Editing a minibinder against a mycobacterial MmyB-like domain

The binder covered an exposed strand edge on its target, along with the largely hydrophobic surface beside it and the neighbouring loops. That target was the ligand binding domain of an MmyB-like transcription regulator protein from Mycobacterium, and the binder was a 78-residue minibinder. All structures and binding effects described here came from prediction, with none measured in a laboratory.

Target sequence: MPVRSGLRFPPPCRCGCGPGQARGSGTVRPYPGIVIDRCWNIVGTNAAAAALTAGLPQDLLGPPANVYRLSLHPDGLAGRTLNFEEWAGYLLHQLRRTIALAGDPALQELHEEVRGYPGVTTAAAAWNTPHGNASLLVPLELETPGGQRLSMFTTLTTFGTPLDVTLAELAVELFYPADAASADLLRTAGVGSVA

Starting binder: GEYVNLGVSIEFGNFLIPPPPVEVEKKKLKTEEDLIDVVEKIHESLGLENLVDASKLSSDEDRNEFLKIIIKKSKKLR

At the start, the binder's first strand paired with the target's through backbone hydrogen bonds to L156, T158 and G160. Its first helix lay over the target's V35, F159, V172 and L174, while its later helices reached the target's L137 and Y176. Each trial added edits to the baseline, meaning the best design so far.

Trial 1 changed F to N at position 12 and G to N at position 13, and the variant was predicted to bind far less strongly than the baseline. At the end of the binder's first strand, F12 had rested against the target's L137, F153 and T155. N12 kept only L137 of these and hydrogen bonded to the target's T154 backbone, while N13, in the following loop, bonded to the target's L136 backbone. The pose shifted. The new polar bonds probably made a poor substitute for hydrophobic packing, though losing a flexible glycine could also have mattered.

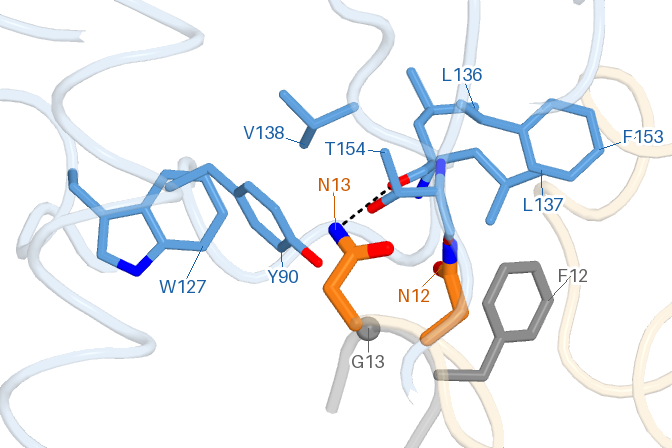
F to N at position 12 and G to N at position 13 near the target's L136, L137, F153 and T154, with old side chains gray, new ones orange and target residues blue. Throughout, dashed lines are the polar contacts of just the one model drawn; the discussion ignores those that don't recur across predictions.

In trial 2, grafting on G to L at position 7 and E to P at position 32 improved the binder's predicted grip. The binder's L7 kept its backbone bond to the target's G160, and P32, in the first helix, met the target's V35, V43 and G44 just as glutamate had. Proline may have suited that uncharged patch, and leucine favors a strand more than glycine does, but neither edit was tested alone. Both were carried forward.

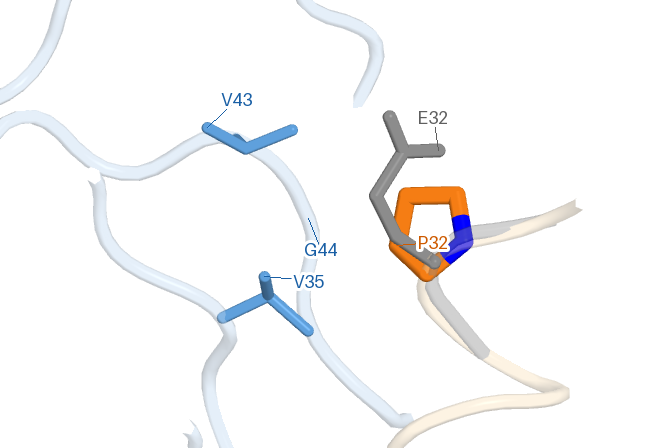
E to P at position 32, beside the target's V35, V43 and G44.

Trial 3 brought E to L at position 11 and L to F at position 35, and predicted binding dropped. The binder's strand kept its backbone bond at position 11 but lost a salt bridge to the target's R97. In the first helix, F35 gave up the target's V35, kept L167 and reached F159 and L170. Either the missing charge pair or the bulkier ring could have been responsible.

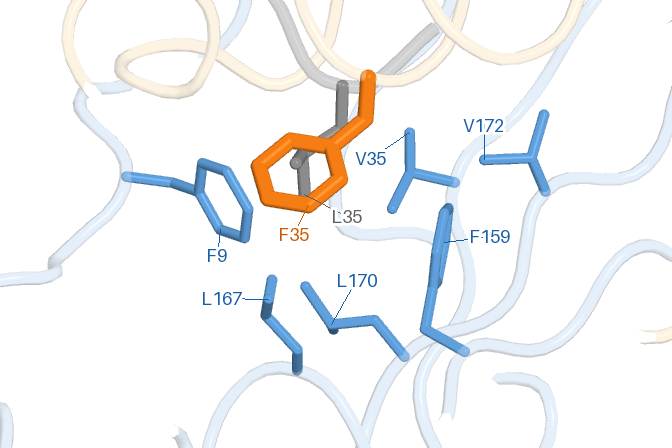
L to F at position 35, among the target's V35, F159, L167 and L170.

In trial 4, S to R at position 9 and E to D at position 40 made predicted binding little different, so the baseline stayed. The binder's R9 held the same backbone bond to the target's T158. D40 exchanged contact with the target's L174 for a salt bridge to R29 and a hydrogen bond to Y176, while the binder's H43 lost its bonds to the target's T157 and Y176. The gains and losses may have cancelled.

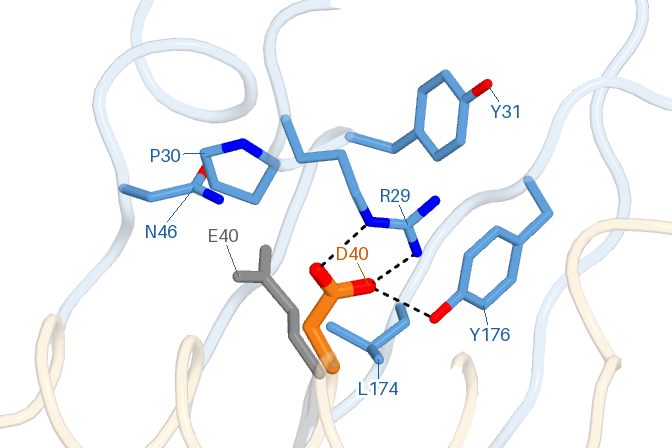
E to D at position 40, near the target's R29, L174 and Y176.

Trial 5 introduced L to T at position 6, F to V at position 12 and L to I at position 35, and the result was a decline in predicted binding. The binder's T6 left the target's F159 for L163 and a bond to the G160 backbone. V12 reached only the target's T155, whereas I35 kept the old contacts and added the target's F159. The pose moved, plausibly because smaller side chains anchored both ends of the strand less well.

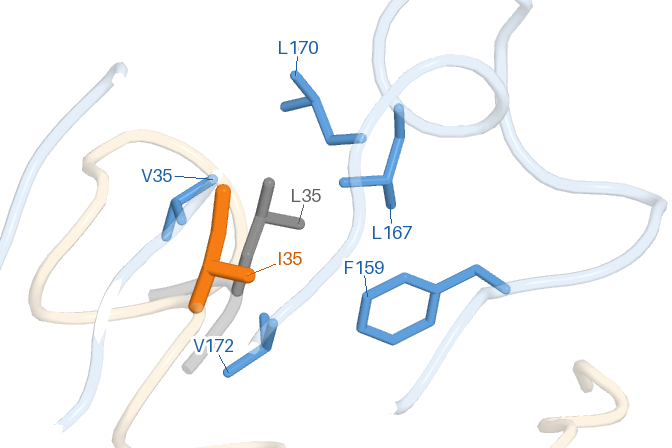
L to I at position 35, with the target's V35, F159 and L167.

The trial 6 variant, with L to A at position 35 and E to I at position 40, was a weaker predicted binder than the baseline. The binder's I40 lay against the target's L174 as before. A35, however, lost the target's V35 and only grazed L167 and V172. Alanine was probably too short to fill this hydrophobic site, although the two edits were not separated.

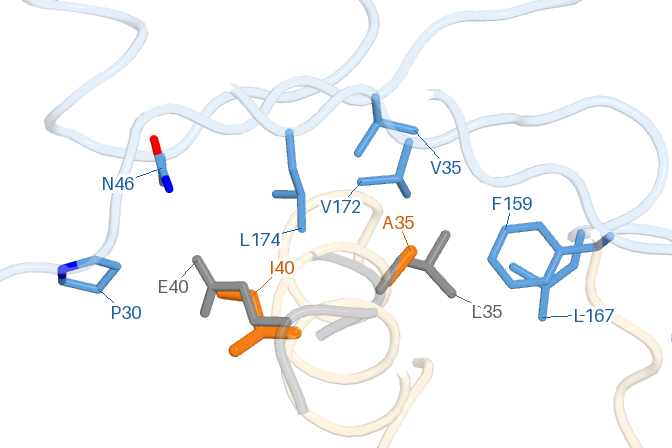
L to A at position 35 and E to I at position 40, near the target's V35, L167, V172 and L174.

Trial 7 changed S to E at position 9, F to I at position 12 and E to Q at position 49, and the variant was modelled to bind more strongly than the baseline. The binder's E9 kept its backbone bond to the target's T158, and Q49, in the second helix, made only glancing contacts. I12 held the target's L137 and T155 but let go of F153. Isoleucine suits a strand and may have retained enough hydrophobic reach, yet the contacts did not explain the gain. All three edits joined the baseline.

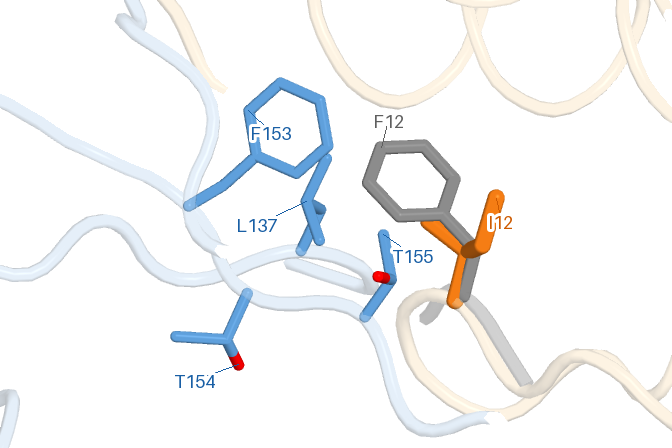
F to I at position 12, beside the target's L137, F153 and T155.

In trial 8, adding G to Q at position 13 and R to Q at position 63 loosened the predicted grip. Where glycine had only brushed the target, the binder's Q13 pressed against the target's Y90, V138, F153 and T154 and formed new hydrogen bonds. In the third helix, Q63 kept its bond to the target's L137 backbone but swapped P139 for L136. The added contacts did not account for the result. Perhaps the loop needed a backbone shape that comes easily only to glycine.

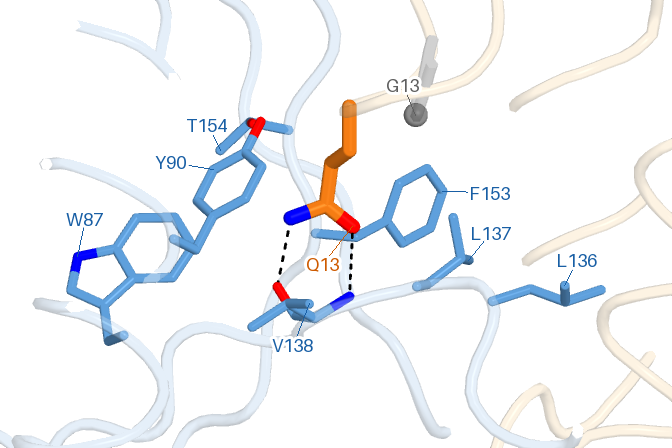
G to Q at position 13, among the target's Y90, V138, F153 and T154.

Given L to N at position 7, G to Q at position 13 and D to P at position 60, predicted binding fell in trial 9. The binder's N7 added a hydrogen bond to the target's T161, and Q13 again reached the target's Y90 and V138. P60 removed a negative charge near the target's E86 and touched L136. These looked like gains, but the pose shifted. Replacing G13 was the thread shared with trials 1 and 8, which made it a suspect.

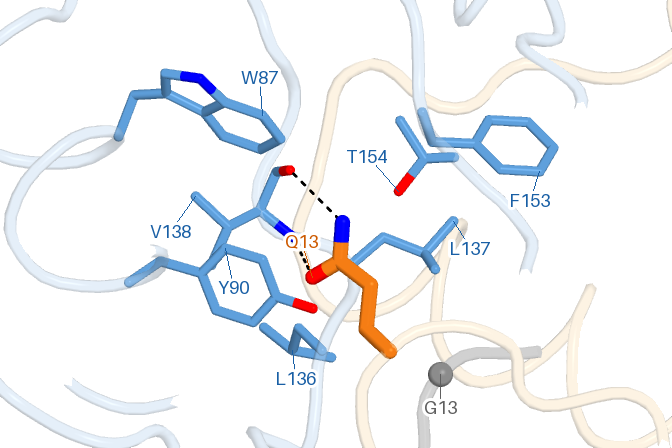
G to Q at position 13, near the target's Y90, L137 and V138.

In trial 10, N to L at position 5, I to Y at position 10 and L to Y at position 57 made predicted binding far weaker. The binder's L5 stayed at the fringe of the interface. Y10 settled against the target's T155, which the binder's H43 no longer packed against. Y57, in a loop, lost leucine's hold on the target's F153 and A178, and the pose changed. The large rings may have fitted poorly where aliphatic side chains had sat.

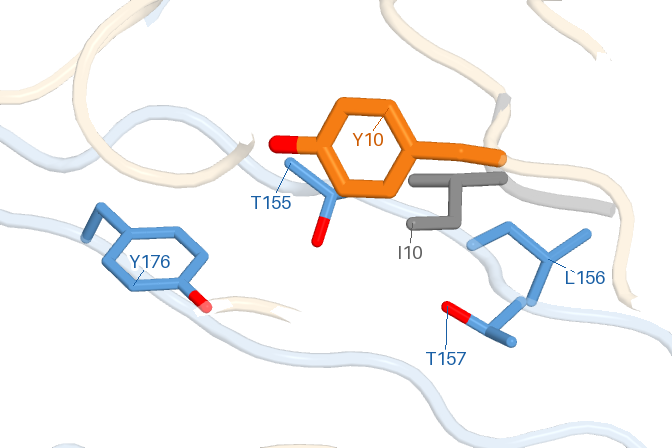
I to Y at position 10, by the target's T155, L156 and T157.

Trial 11 introduced F to Y at position 15, N to Q at position 64 and F to M at position 66, with no real shift in predicted binding and no change of baseline. The binder's Y15 lost the target's L136, and M66 lost the target's L137 and F153. Meanwhile the binder's Q64 picked up the target's L136, and the binder's L51 reached the target's F153. Other residues seemed able to cover for the two phenylalanines.

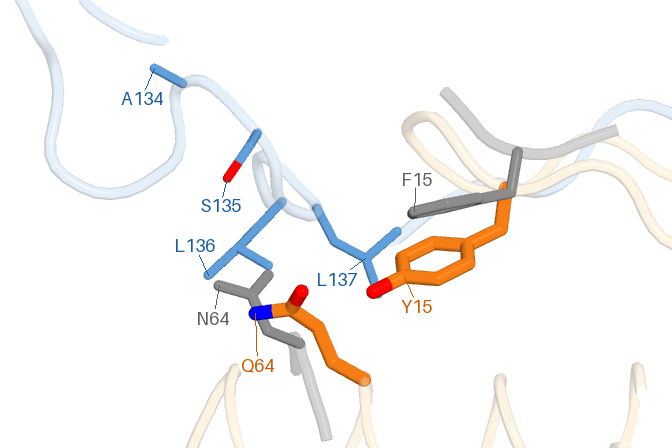
F to Y at position 15 and N to Q at position 64, near the target's S135, L136 and L137.

With E to D at position 9, I to Y at position 10 and I to T at position 12, the trial 12 variant was a far weaker predicted binder. The binder's D9 and Y10 had no lasting target contact, and T12 left the target's L137 and T155 for the vicinity of Q94 and R97. Backbone bonds to the target's T158 and G160 vanished, and the binder's F15 now paired with the target's L156. The strand had apparently slipped out of register, perhaps helped by aspartate's low strand preference and a less hydrophobic position 12.

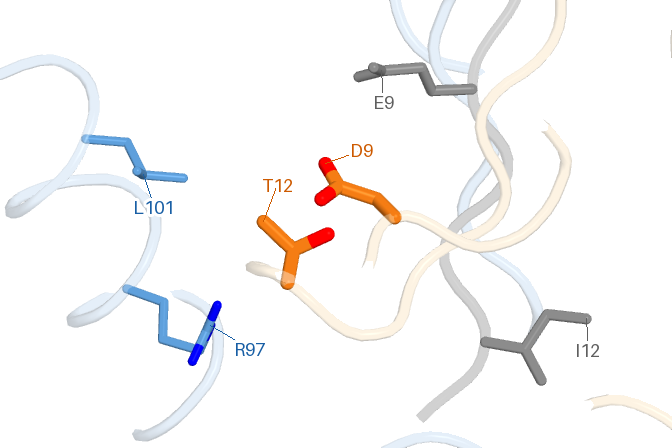
E to D at position 9 and I to T at position 12, with the old binder laid onto the new pose and the target's R97 and L101 drawn.

Trial 13 changed L to S at position 6, L to P at position 57 and R to K at position 63, and the variant was expected to bind far less strongly than the baseline. The binder's S6 lost the target's F159, and P57 lost the target's F153 and A178. K63 still touched the target's L137, but without the backbone bond or the P139 contact. Losing hydrophobic anchors at separate sites was a likely cause, consistent with trials 5 and 10.

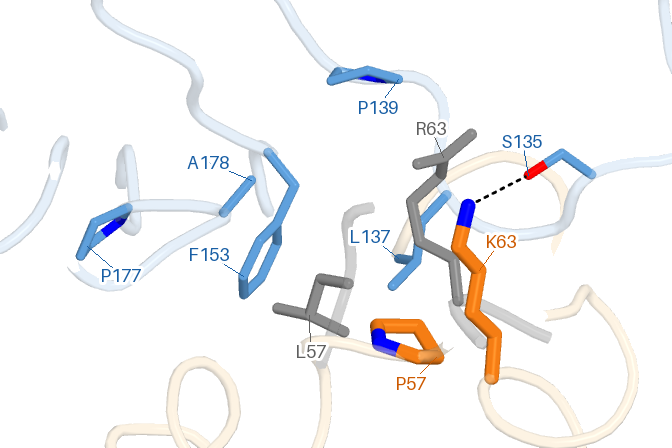
L to P at position 57 and R to K at position 63, near the target's L137, P139, F153 and A178.

In trial 14, grafting on V to A at position 52 and R to Q at position 63 left the predicted grip about the same, and the baseline stood. The binder's A52 kept the target's F153 but lost Y176, while the binder's D53 gained a salt bridge to the target's R187. Q63 behaved as in trial 8, keeping its bond to the target's L137 backbone. Its being tolerated here pointed to position 13 as the likelier cause of that earlier decline.

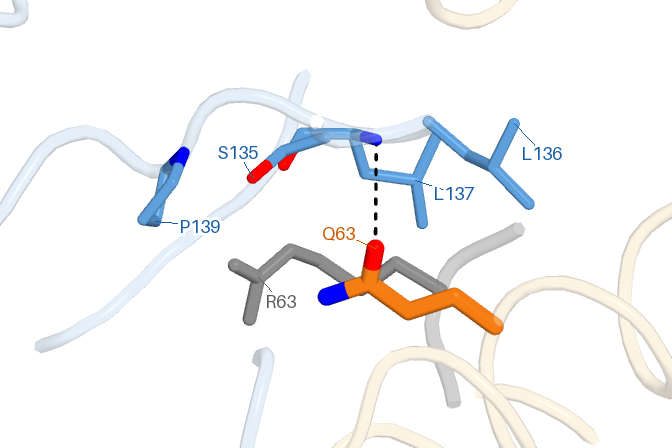
R to Q at position 63, beside the target's L136, L137 and P139.

Trial 15 brought E to R at position 11 and L to I at position 48, and predicted binding dropped. The binder's I48, in the second helix, sat closer against the target's Y176. R11 kept the backbone bond to the target's L156 but put a positive charge next to R97, where there had been a salt bridge. Together with trial 3, this suggested that the charge pair mattered.

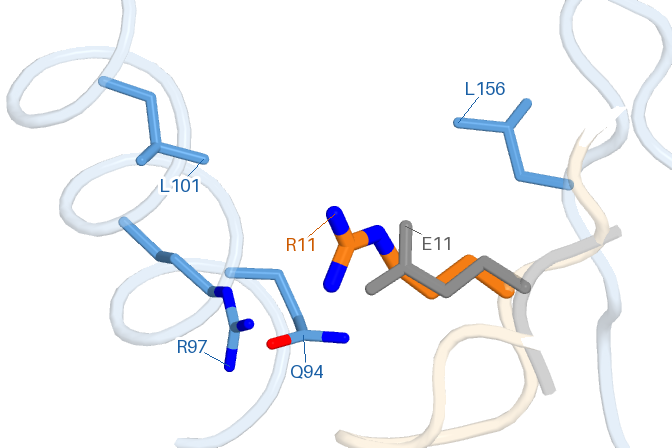
E to R at position 11, near the target's R97 and L156.

The best design overall came from trial 7. It carried G to L at position 7, S to E at position 9, F to I at position 12, E to P at position 32 and E to Q at position 49. Its interface was modelled with confidence, and it was predicted to bind far better than the start.

Final binder: GEYVNLLVEIEIGNFLIPPPPVEVEKKKLKTPEDLIDVVEKIHESLGLQNLVDASKLSSDEDRNEFLKIIIKKSKKLR

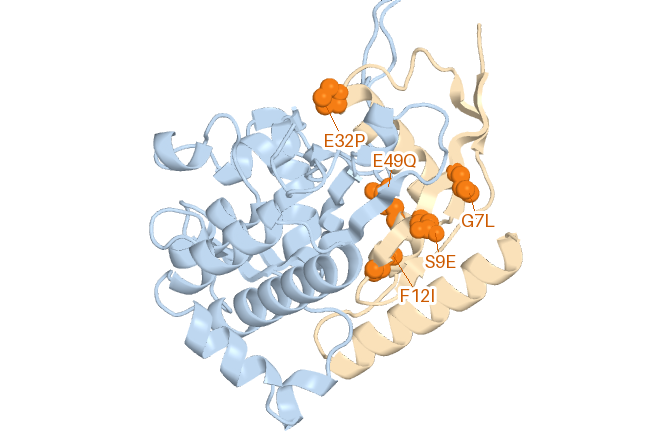
The whole final complex, with the target pale blue, the binder pale orange and side chains that differ from the start as orange spheres.

Since every trial combined edits, the preferences at single positions remained inferences. The predictions favored a binder strand held in register, with positions 7, 9 and 11 bonded to the backbone of the target's G160, T158 and L156. Along that strand they favored leucine at 6 against the target's F159, glutamate at 11 facing the target's R97, and a sizeable hydrophobic residue such as isoleucine at 12, followed by glycine at 13.

Beyond the strand, the favored design had proline at 32 and leucine at 35 by the target's V35, and leucine at 57 against the target's F153 and A178. The binder's I36, V39 and H43, never edited, completed the first helix's contact face. Arginine and glutamine both served at 63, where each bonded to the target's L137 backbone.

The predictions disfavored variants with small or polar residues at binder positions 6 and 12, tyrosine at 10, an amide side chain at 13, a positive or uncharged residue at 11, or a replacement for leucine at 35 or 57. Extra contacts alone were a poor guide, and the predictions leaned toward keeping the strand pairing and its hydrophobic anchors intact.